Side-chain edits to a nanobody directed at a bacterial tyrosine recombinase domain

The target is a bacterial Tyr recombinase domain-containing protein, and the sequence used here may be just one domain of it. The site centres on a target loop that presents R99 and the aromatic residues F100 and W102. It continues along T105, T106 and R107 to a neighbouring surface that includes Q48 and K67.

Target sequence: MPKVDRNGQAAVLQVDDLDRVFAQLPQPHRLIFQIAYYTAARIGEVVQLQAEDVLKSHLVYRAQNTKTKRTREVAIAPPLRKLLDQAQLPRSGYLFPGRFGWHLTTRACDKALREAVDYLGIRGVSTHSFRRSLLTYLHFEKGHSLRTLQQITQHQDIGNLAKYLEVGKLEADEALRSAWE

The binder is a 125-residue nanobody that meets this site mainly through CDR3. Residues are numbered sequentially along each chain, not by an antibody scheme. Every structure and binding outcome described here is computed rather than measured.

Starting nanobody sequence: QVQLVESGGGVVQPGRSLRLSCAASGSISNIRAMGWYRQAPGKQRELVASINLVGGPKNYADSVKGRFTISRDNSKNTMYLQMNSLKPEDTAVYYCYAFEAVFDDDLYETEYDYWGQGTQVTVSS

Folding the sequences together gives this model.
């Protein structure tokens, strides 16, 4: 199945498709993608998490492990807390160990995702779909501003965030039409 | 590109020792682990020992624990396998191995495996 939609970007997954994809993924890959979803993180950030990065109320994405090179502390949503508590995560080192004391690689995660979405017949899904799906949900369903989302994702340019969310003419037209209802 | 060059193999009597060396050269800054595999005639290649180069643990096959020691000289980019109390069962071609993991600008990670040409270790009377 293609990794991108017709606009060349990772697909945004509706809640039902998210649930189907999560259910099809094996552990530990399922939890990795669930963390990426609930924290709006890149998969490359999630695979580098260590045991000490999981705090009571926040996950810590260390500066050296982020694209922006800035430490990001992300609140742990209640459904994510439940998943983390049930997972019996390692008490030290990487949360998701791979070969040779290294972490599980993003290529390994992408392979697991490919197998799941090919089985389900879902098009355009990539490792970026989970981050996009949460941000789309927060903006369009929950009404949070792009400025608020920028604080979650640490995008430097709000225009890049707007492109990432595919805020297009149809959405802009609808905002104007619905403003006085 | 990474190049791996083994040395130190040979023929020895049971109970004796050998030290294998593996020198790494080329674009080695993203090598995350190194190790030794071996393949005896008619058997699958198996991991013997590995060492994490980013401060992680060493790992050993159960059949060699307590007898073999993996180590590294950071100044020479060289890995060693000290093989003590050798047994006929240790007879195999020993391969140096390196694991590379590289993140691109989008934090997509690609892994590469590099193999040496192998060095024969023969333990016989």
């Amino acid at each position: 199945m293609p990794k991108v939609d017709r606009n060349g970007q990772a697909a945004v997954l509706q809640v039902d498709d998210l649930d189907r994809v999560f259910a099809q993924l094996p552990q530990p890959h399922r939890l990795i993608f669930q963390i990426a979803y609930y924290t709006a993180a890149r998969i490359g950030e999630v695979v580098q998490l260590q045991a000490e990065d999981v705090l009571k109320s926040h996950l810590v994405y260390r500066a050296q492990n982020t694209k922006t090179k800035r430490t990001r502390e992300v609140a742990i949503a209640p459904p994510l807390r439940k998943l983390l508590d049930q997972a019996q995560l390692p008490r030290s080192g990487y949360l998701f160990p791979g070969r040779f004391g290294w972490h599980l690689t993003t290529r390994a995660c992408d392979k697991a995702l490919r197998e799941a979405v090919d089985y389900l017949g879902i098009r355009g899904v990539s490792t970026h779909s989970f981050r996009r799906s949460l941000l789309t949900y927060l903006h369009f369903e929950k009404g949070h501003s792009l400025r608020t989302l920028q604080q979650i994702t640490q995008h430097q340019d709000i225009g890049n965030l707007a492109k990432y969310l595919e805020v297009g003419k149809l959405e802009a037209d609808e905002a104007l039409r619905s403003a006085w209802e | 590109q990474v190049q791996l060059v083994e040395s130190g193999g040979g023929v020895v009597q049971p109970g004796r020792s050998l030290r294998l060396s593996c020198a790494a050269s080329g674009s080695i800054s993203n090598i995350r682990a190194m190790g030794w595999y071996r393949q005896a005639p008619g058997k699958q290649r198996e991991l013997v020992a590995s060492i994490n180069l980013v401060g992680g643990p060493k790992n050993y096959a159960d059949s060699v624990k307590g007898r073999f020691t993996i180590s590294r000289d950071n100044s020479k980019n060289t890995m060693y396998l000290q093989m003590n109390s050798l047994k006929p069962e240790d007879t195999a071609v020993y391969y140096c191995y390196a694991f590379e993991a590289v993140f691109d600008d989008d934090l997509y990670e690609t892994e590469y495996d590099y193999w040496g040409q192998g060095t024969q270790v023969t333990v016989s009377s």

Variant 1. The starting design receives N52L in CDR2 and E109S in CDR3. Binder N52 hydrogen bonds to the target backbone at F100 and G101, while binder E109 lies against target T105 and hydrogen bonds to W102, T106 and R107. The pair is expected to improve binding and becomes the running best. L52 rests on target G101 and W102, S109 keeps hydrogen bonds to target T106, and binder Y108 gains bonds to target T127 and H128. Nonpolar packing or the shift at Y108 may help, but neither edit can be credited alone.

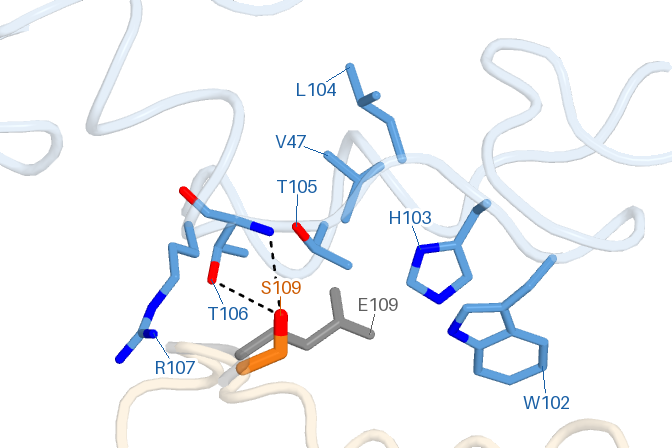
Binder E109S near target W102, T105, T106 and R107, with the old side chain gray, the new one orange and target residues blue. Throughout, dashed lines are the polar contacts of just the one model drawn; the text counts only contacts that most of the models share.

Variant 2. F99W, F103Q and L107H all fall in CDR3. Binder F99 lies against target R99, F100 and W102, binder F103 against target Q48 and H103, and binder L107 against target G44, E45 and T66. After these edits, the predicted affinity is about the same, and the running best stands. W99 keeps the same partners, Q103 touches target H103 and bonds to T106, and H107 takes over target T127 and H128 from binder Y108. Gains and losses may cancel.

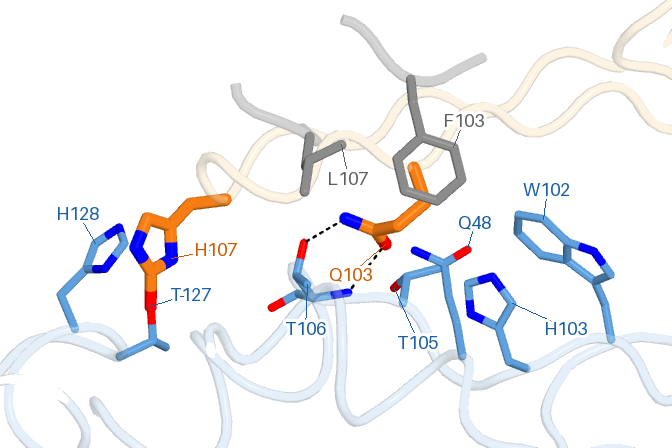
Binder L107H and F103Q near target Q48, H103, T106, T127 and H128, with the old binder laid onto the new pose.

Variant 3. S109H replaces a binder serine that hydrogen bonds to target T106. Our model estimates that the edit diminishes binding, so it is dropped. H109 touches target W102, T105 and T106 but gives up a bond to the T106 backbone, and binder Y108 loses its bond to target H128. A rigid ring may fit this stretch of backbone less well than a small or flexible side chain.

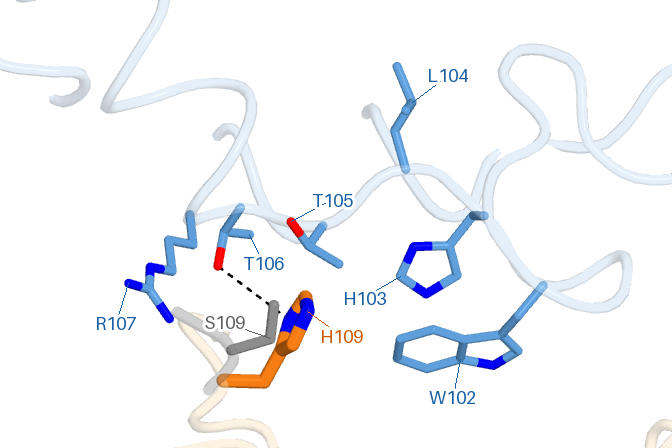
Binder S109H beside target W102, T105 and T106.

Variant 4. A101K changes a CDR3 alanine that only grazes target W102. The edit is expected to weaken binding greatly and is discarded. The variant cannot be placed reliably on the target, so its contacts are unknown. There may be too little room for a long, charged side chain.

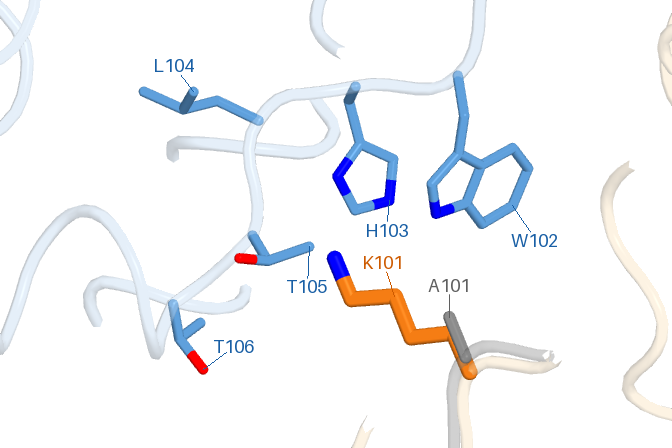
Binder A101K near target W102 through T106, with the variant laid onto the earlier design's pose.

Variant 5. F99W, now alone, enlarges the binder ring that sits against target R99, F100 and W102. After this edit, the computed affinity is higher, and the variant becomes the running best. W99 touches the same residues, while binder Y108 moves from target T127 and H128 to T106 and R107. The broader indole probably covers the target's aromatic loop more fully, a benefit that the other edits in variant 2 may have masked.

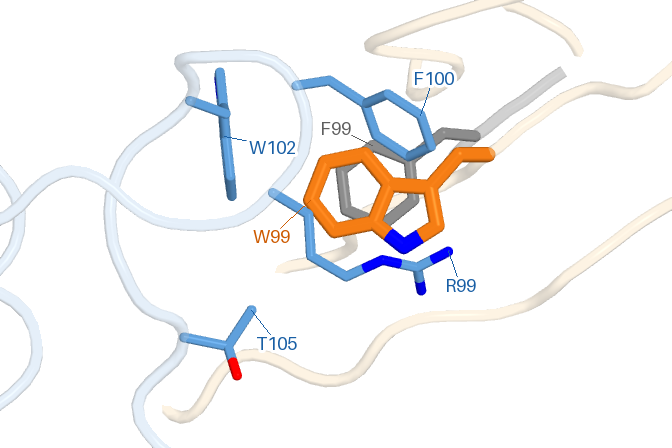
Binder F99W with target R99, F100, W102 and T105.

Variant 6. R32T shortens a CDR1 side chain that lies against target W102. Our model estimates that it diminishes binding, and R32 stays. T32 still touches W102, and the binder even gains contacts elsewhere, so the contacts do not explain the result. Arginine may offer a cation–π interaction with the indole that threonine cannot.

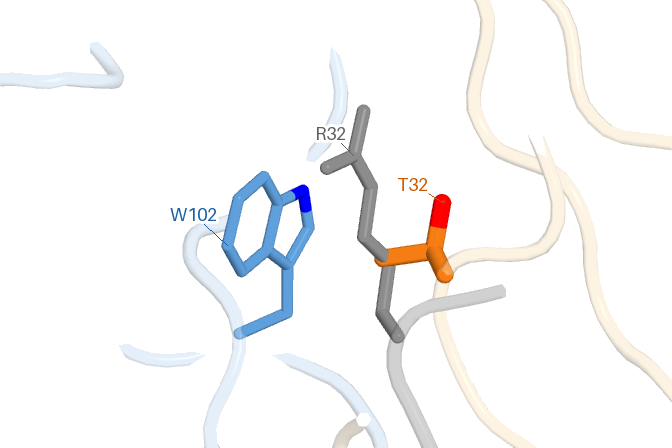
Binder R32T beside target W102.

Variant 7. S50N in CDR2 comes with Y97D and W99D in CDR3. All three original residues touch target F100; Y97 also hydrogen bonds to target R99, and W99 contacts target R99 and W102. The combination is expected to weaken binding severely and is not kept. No dependable structure of the complex emerges. Replacing two rings with carboxylates probably removes packing and leaves charges facing an aromatic surface, though the individual effects cannot be separated.

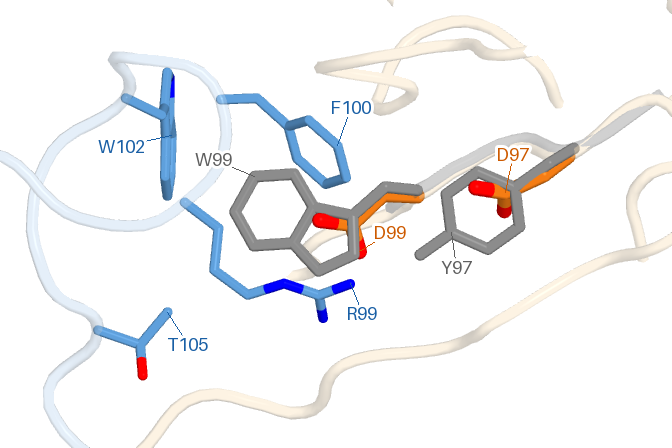
Binder W99D and Y97D near target R99, F100 and W102, with the variant laid onto the earlier design's pose.

Variant 8. Y97L, F103T and E111Y alter CDR3. Binder Y97 contacts target R99 and F100, binder F103 rests on target Q48, W102 and H103, and binder E111 forms a salt bridge with target R99. After these edits, the predicted affinity is much lower, and none is retained. L97 touches only target F100, T103 has no lasting contact, and Y111 lies on target T105 and R107. The likely cost is the combined loss of aromatic packing and of polar partners for target R99.

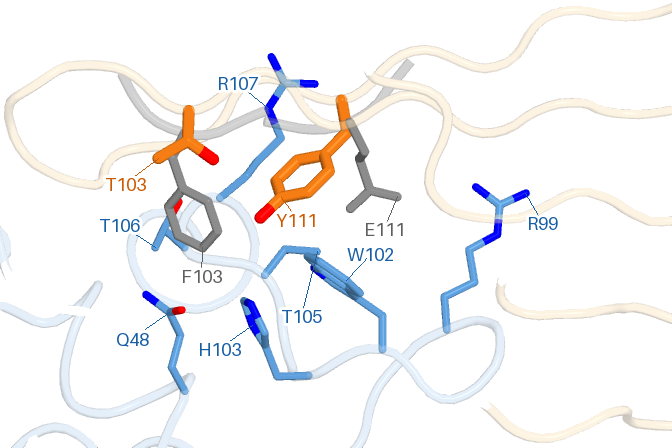
Binder E111Y and F103T with target Q48, R99, H103, T105 and R107.

Variant 9. Y108D is paired with D113E, both in CDR3. Binder Y108 lies on target T106, R107 and D110, hydrogen bonding to the last, and binder D113 forms a salt bridge with target R99. Our model estimates that the pair diminishes binding, so the running best holds. D108 bonds to target H128 and E113 keeps the salt bridge, but binder S109 loses its backbone bond to target R107. That loss, the missing ring or the longer acid at 113 could each contribute.

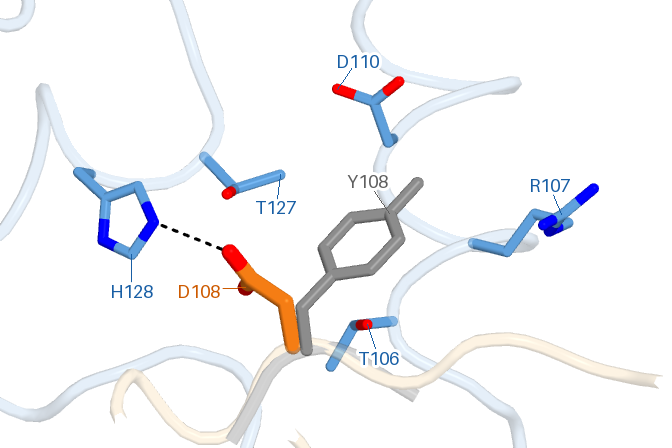
Binder Y108D with target T106, R107, D110, T127 and H128.

Variant 10. Y97K replaces the binder tyrosine that hydrogen bonds to target R99 and leans on F100. It is expected to weaken binding sharply and is set aside. The bound arrangement is too uncertain to read contacts from. Lysine lacks the ring and would bring a positive charge near target R99, which plausibly accounts for the result.

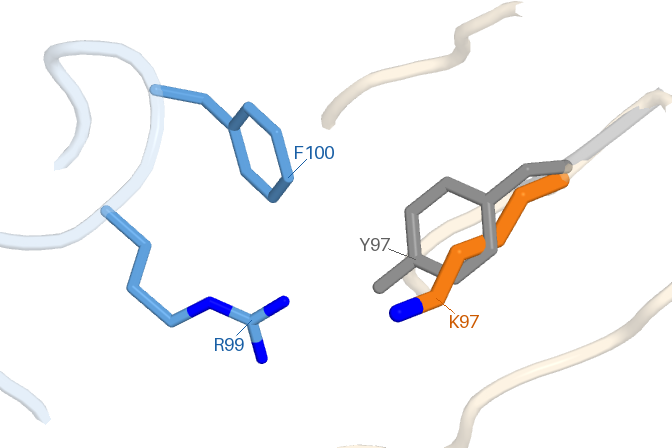
Binder Y97K near target R99 and F100, with the variant laid onto the earlier design's pose.

Variant 11. L52N restores the starting CDR2 residue, alongside Y108D. Binder L52 touches target G101 and W102, and binder Y108 contacts target T106, R107 and D110. After these edits, the modelled affinity is lower, and the running best is unchanged. N52 bonds to the backbone of target F100, while D108 only brushes target T106 and H128. The new bond apparently does not repay the packing given up at the two positions.

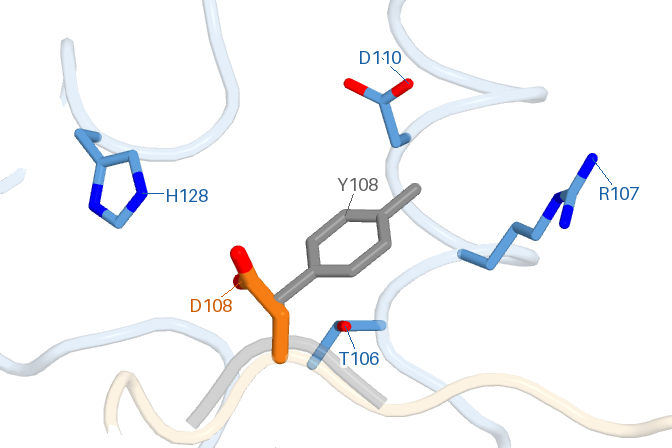
Binder Y108D with target T106, R107, D110 and H128.

Variant 12. L52D and Y97W flank the target's aromatic loop, where binder L52 meets target G101 and W102 and binder Y97 meets target R99 and F100. Our model estimates that the pair greatly diminishes binding, and it is dropped. No trustworthy placement is found. A buried charge at 52, or extra bulk and a missing hydroxyl at 97, may be responsible.

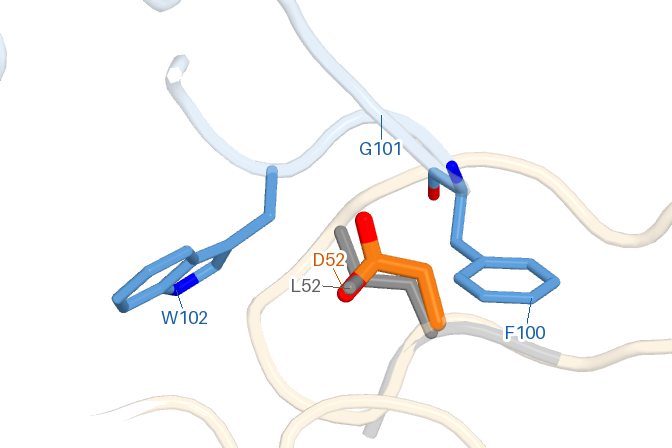
Binder L52D near target F100, G101 and W102, with the variant laid onto the earlier design's pose.

Variant 13. L52N and Y108D are joined by S109E. Beforehand, binder L52 touches target G101 and W102, binder Y108 contacts target T106, R107 and D110, and binder S109 hydrogen bonds to target T106 and R107. The three edits are expected to improve binding, and all pass into the running best. N52 bonds to the target F100 backbone and touches W102, D108 bonds to target H128, and E109 lies along target T105 and T106, keeping bonds to the latter. Binder R32 gains a backbone bond to target W102, although binder E111 loses its salt bridge. Only S109E separates this variant from variant 11, so glutamate makes the difference in this background, perhaps by adding packing that steadies CDR3.

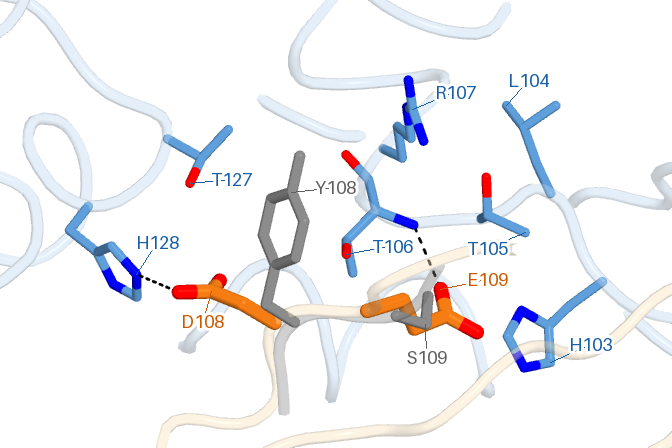
Binder S109E and Y108D with target T105, T106, R107 and H128.

Variant 14. R32K, F103Y and D108E each preserve the general chemistry of the side chain. Binder R32 contacts target W102, binder F103 lies on target Q48 and H103, and binder D108 both bonds to and rests against target H128. After these edits, the predicted affinity is far lower, and they are discarded. K32 still touches target W102 but lacks the backbone bond, while Y103 and E108 hydrogen bond to target H103 and H128, respectively, without the earlier packing. Exact shape seems to matter at one or more of these positions.

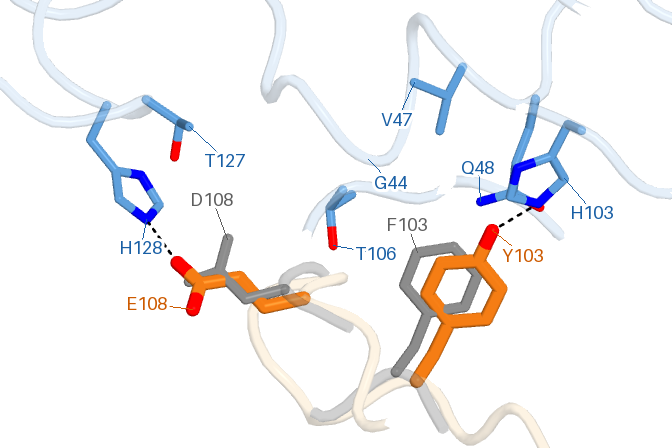
Binder F103Y and D108E with target Q48, H103, T106 and H128.

Variant 15. P57E in CDR2 accompanies D113E in CDR3. Binder P57 sits against target G101, and binder D113 now makes only marginal contact with target R99. Our model estimates that the pair diminishes binding, so neither is carried forward. E113 forms a salt bridge with target R99, but E57 scarcely reaches G101, and target W102 loses its bond to binder R32 and its packing with binder N52. A looser fit around the aromatic loop may outweigh the added charge pair.

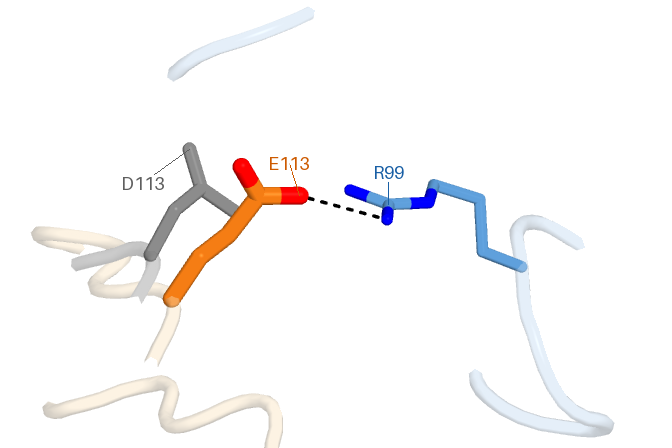
Binder D113E beside target R99.

Variant 16. D108S and E111P remove two CDR3 acids. Binder D108 hydrogen bonds to target H128, and binder E111 bonds to target T105 and lies against T105 and R107. The edits are expected to weaken binding markedly, and the running best stays. S108 just grazes target T106, P111 retains only target R107, and binder R32 and N52 again lose contacts with target W102. Both the missing hydrogen bonds and proline's constraint on the backbone could unsettle CDR3.

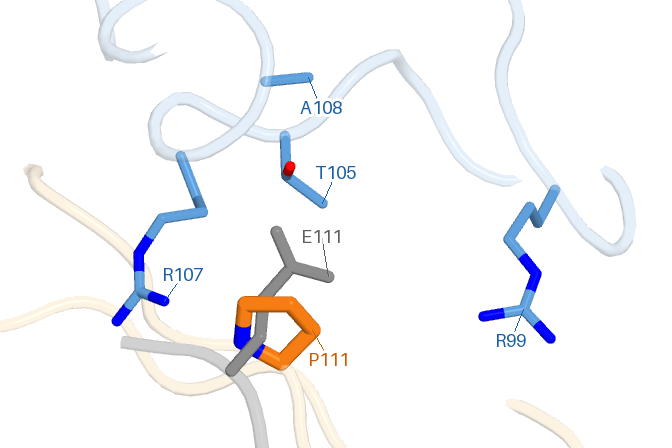
Binder E111P with target R99, T105, R107 and A108.

The best design overall is variant 13. Because positions 52 and 109 have returned to their original residues, it differs from the start only by F99W and Y108D. It is predicted to bind far better than the starting design, with moderate confidence in the modelled interface.

Final nanobody sequence: QVQLVESGGGVVQPGRSLRLSCAASGSISNIRAMGWYRQAPGKQRELVASINLVGGPKNYADSVKGRFTISRDNSKNTMYLQMNSLKPEDTAVYYCYAWEAVFDDDLDETEYDYWGQGTQVTVSS

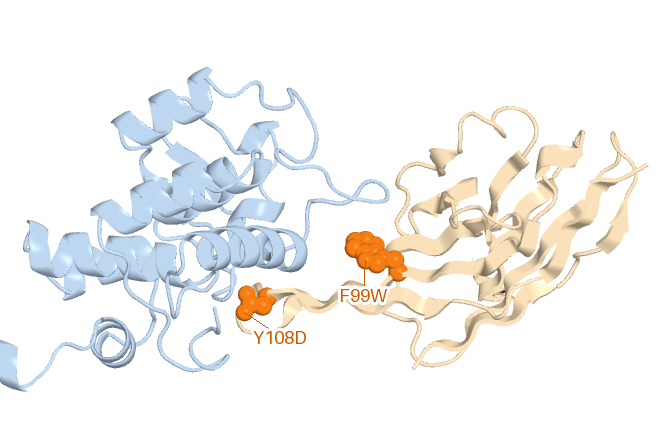
The final complex, with the target pale blue, the binder pale orange and the side chains that differ from the start as orange spheres.

The predictions favor a binder that encloses target F100 and W102. On the binder, this means tryptophan at 99, tyrosine at 97 to touch target F100 and bond to R99, arginine at 32 against target W102, and a small residue such as alanine at 101. Single edits support each of these choices. Binder A33, S50, V54 and P57 complete the surface, and position 52 accommodates asparagine or leucine, depending on the other residues present.

Further along CDR3, where the evidence comes mostly from combined edits, the predictions favor nonpolar F103 against target Q48 and H103, L107 against target G44, E45 and T66, and E111 bonded to target T105. The unedited binder D106 pairs with target K67. Aspartate at 108 reaches target H128, but appears in an improved design only together with glutamate at 109.

The predictions disfavor lysine at binder 97 or 101, threonine at 32 and histidine at 109. They also disfavor combinations that put acids against the target's aromatic loop or proline at 111, and they suggest that a new hydrogen bond or salt bridge often fails to make up for lost packing.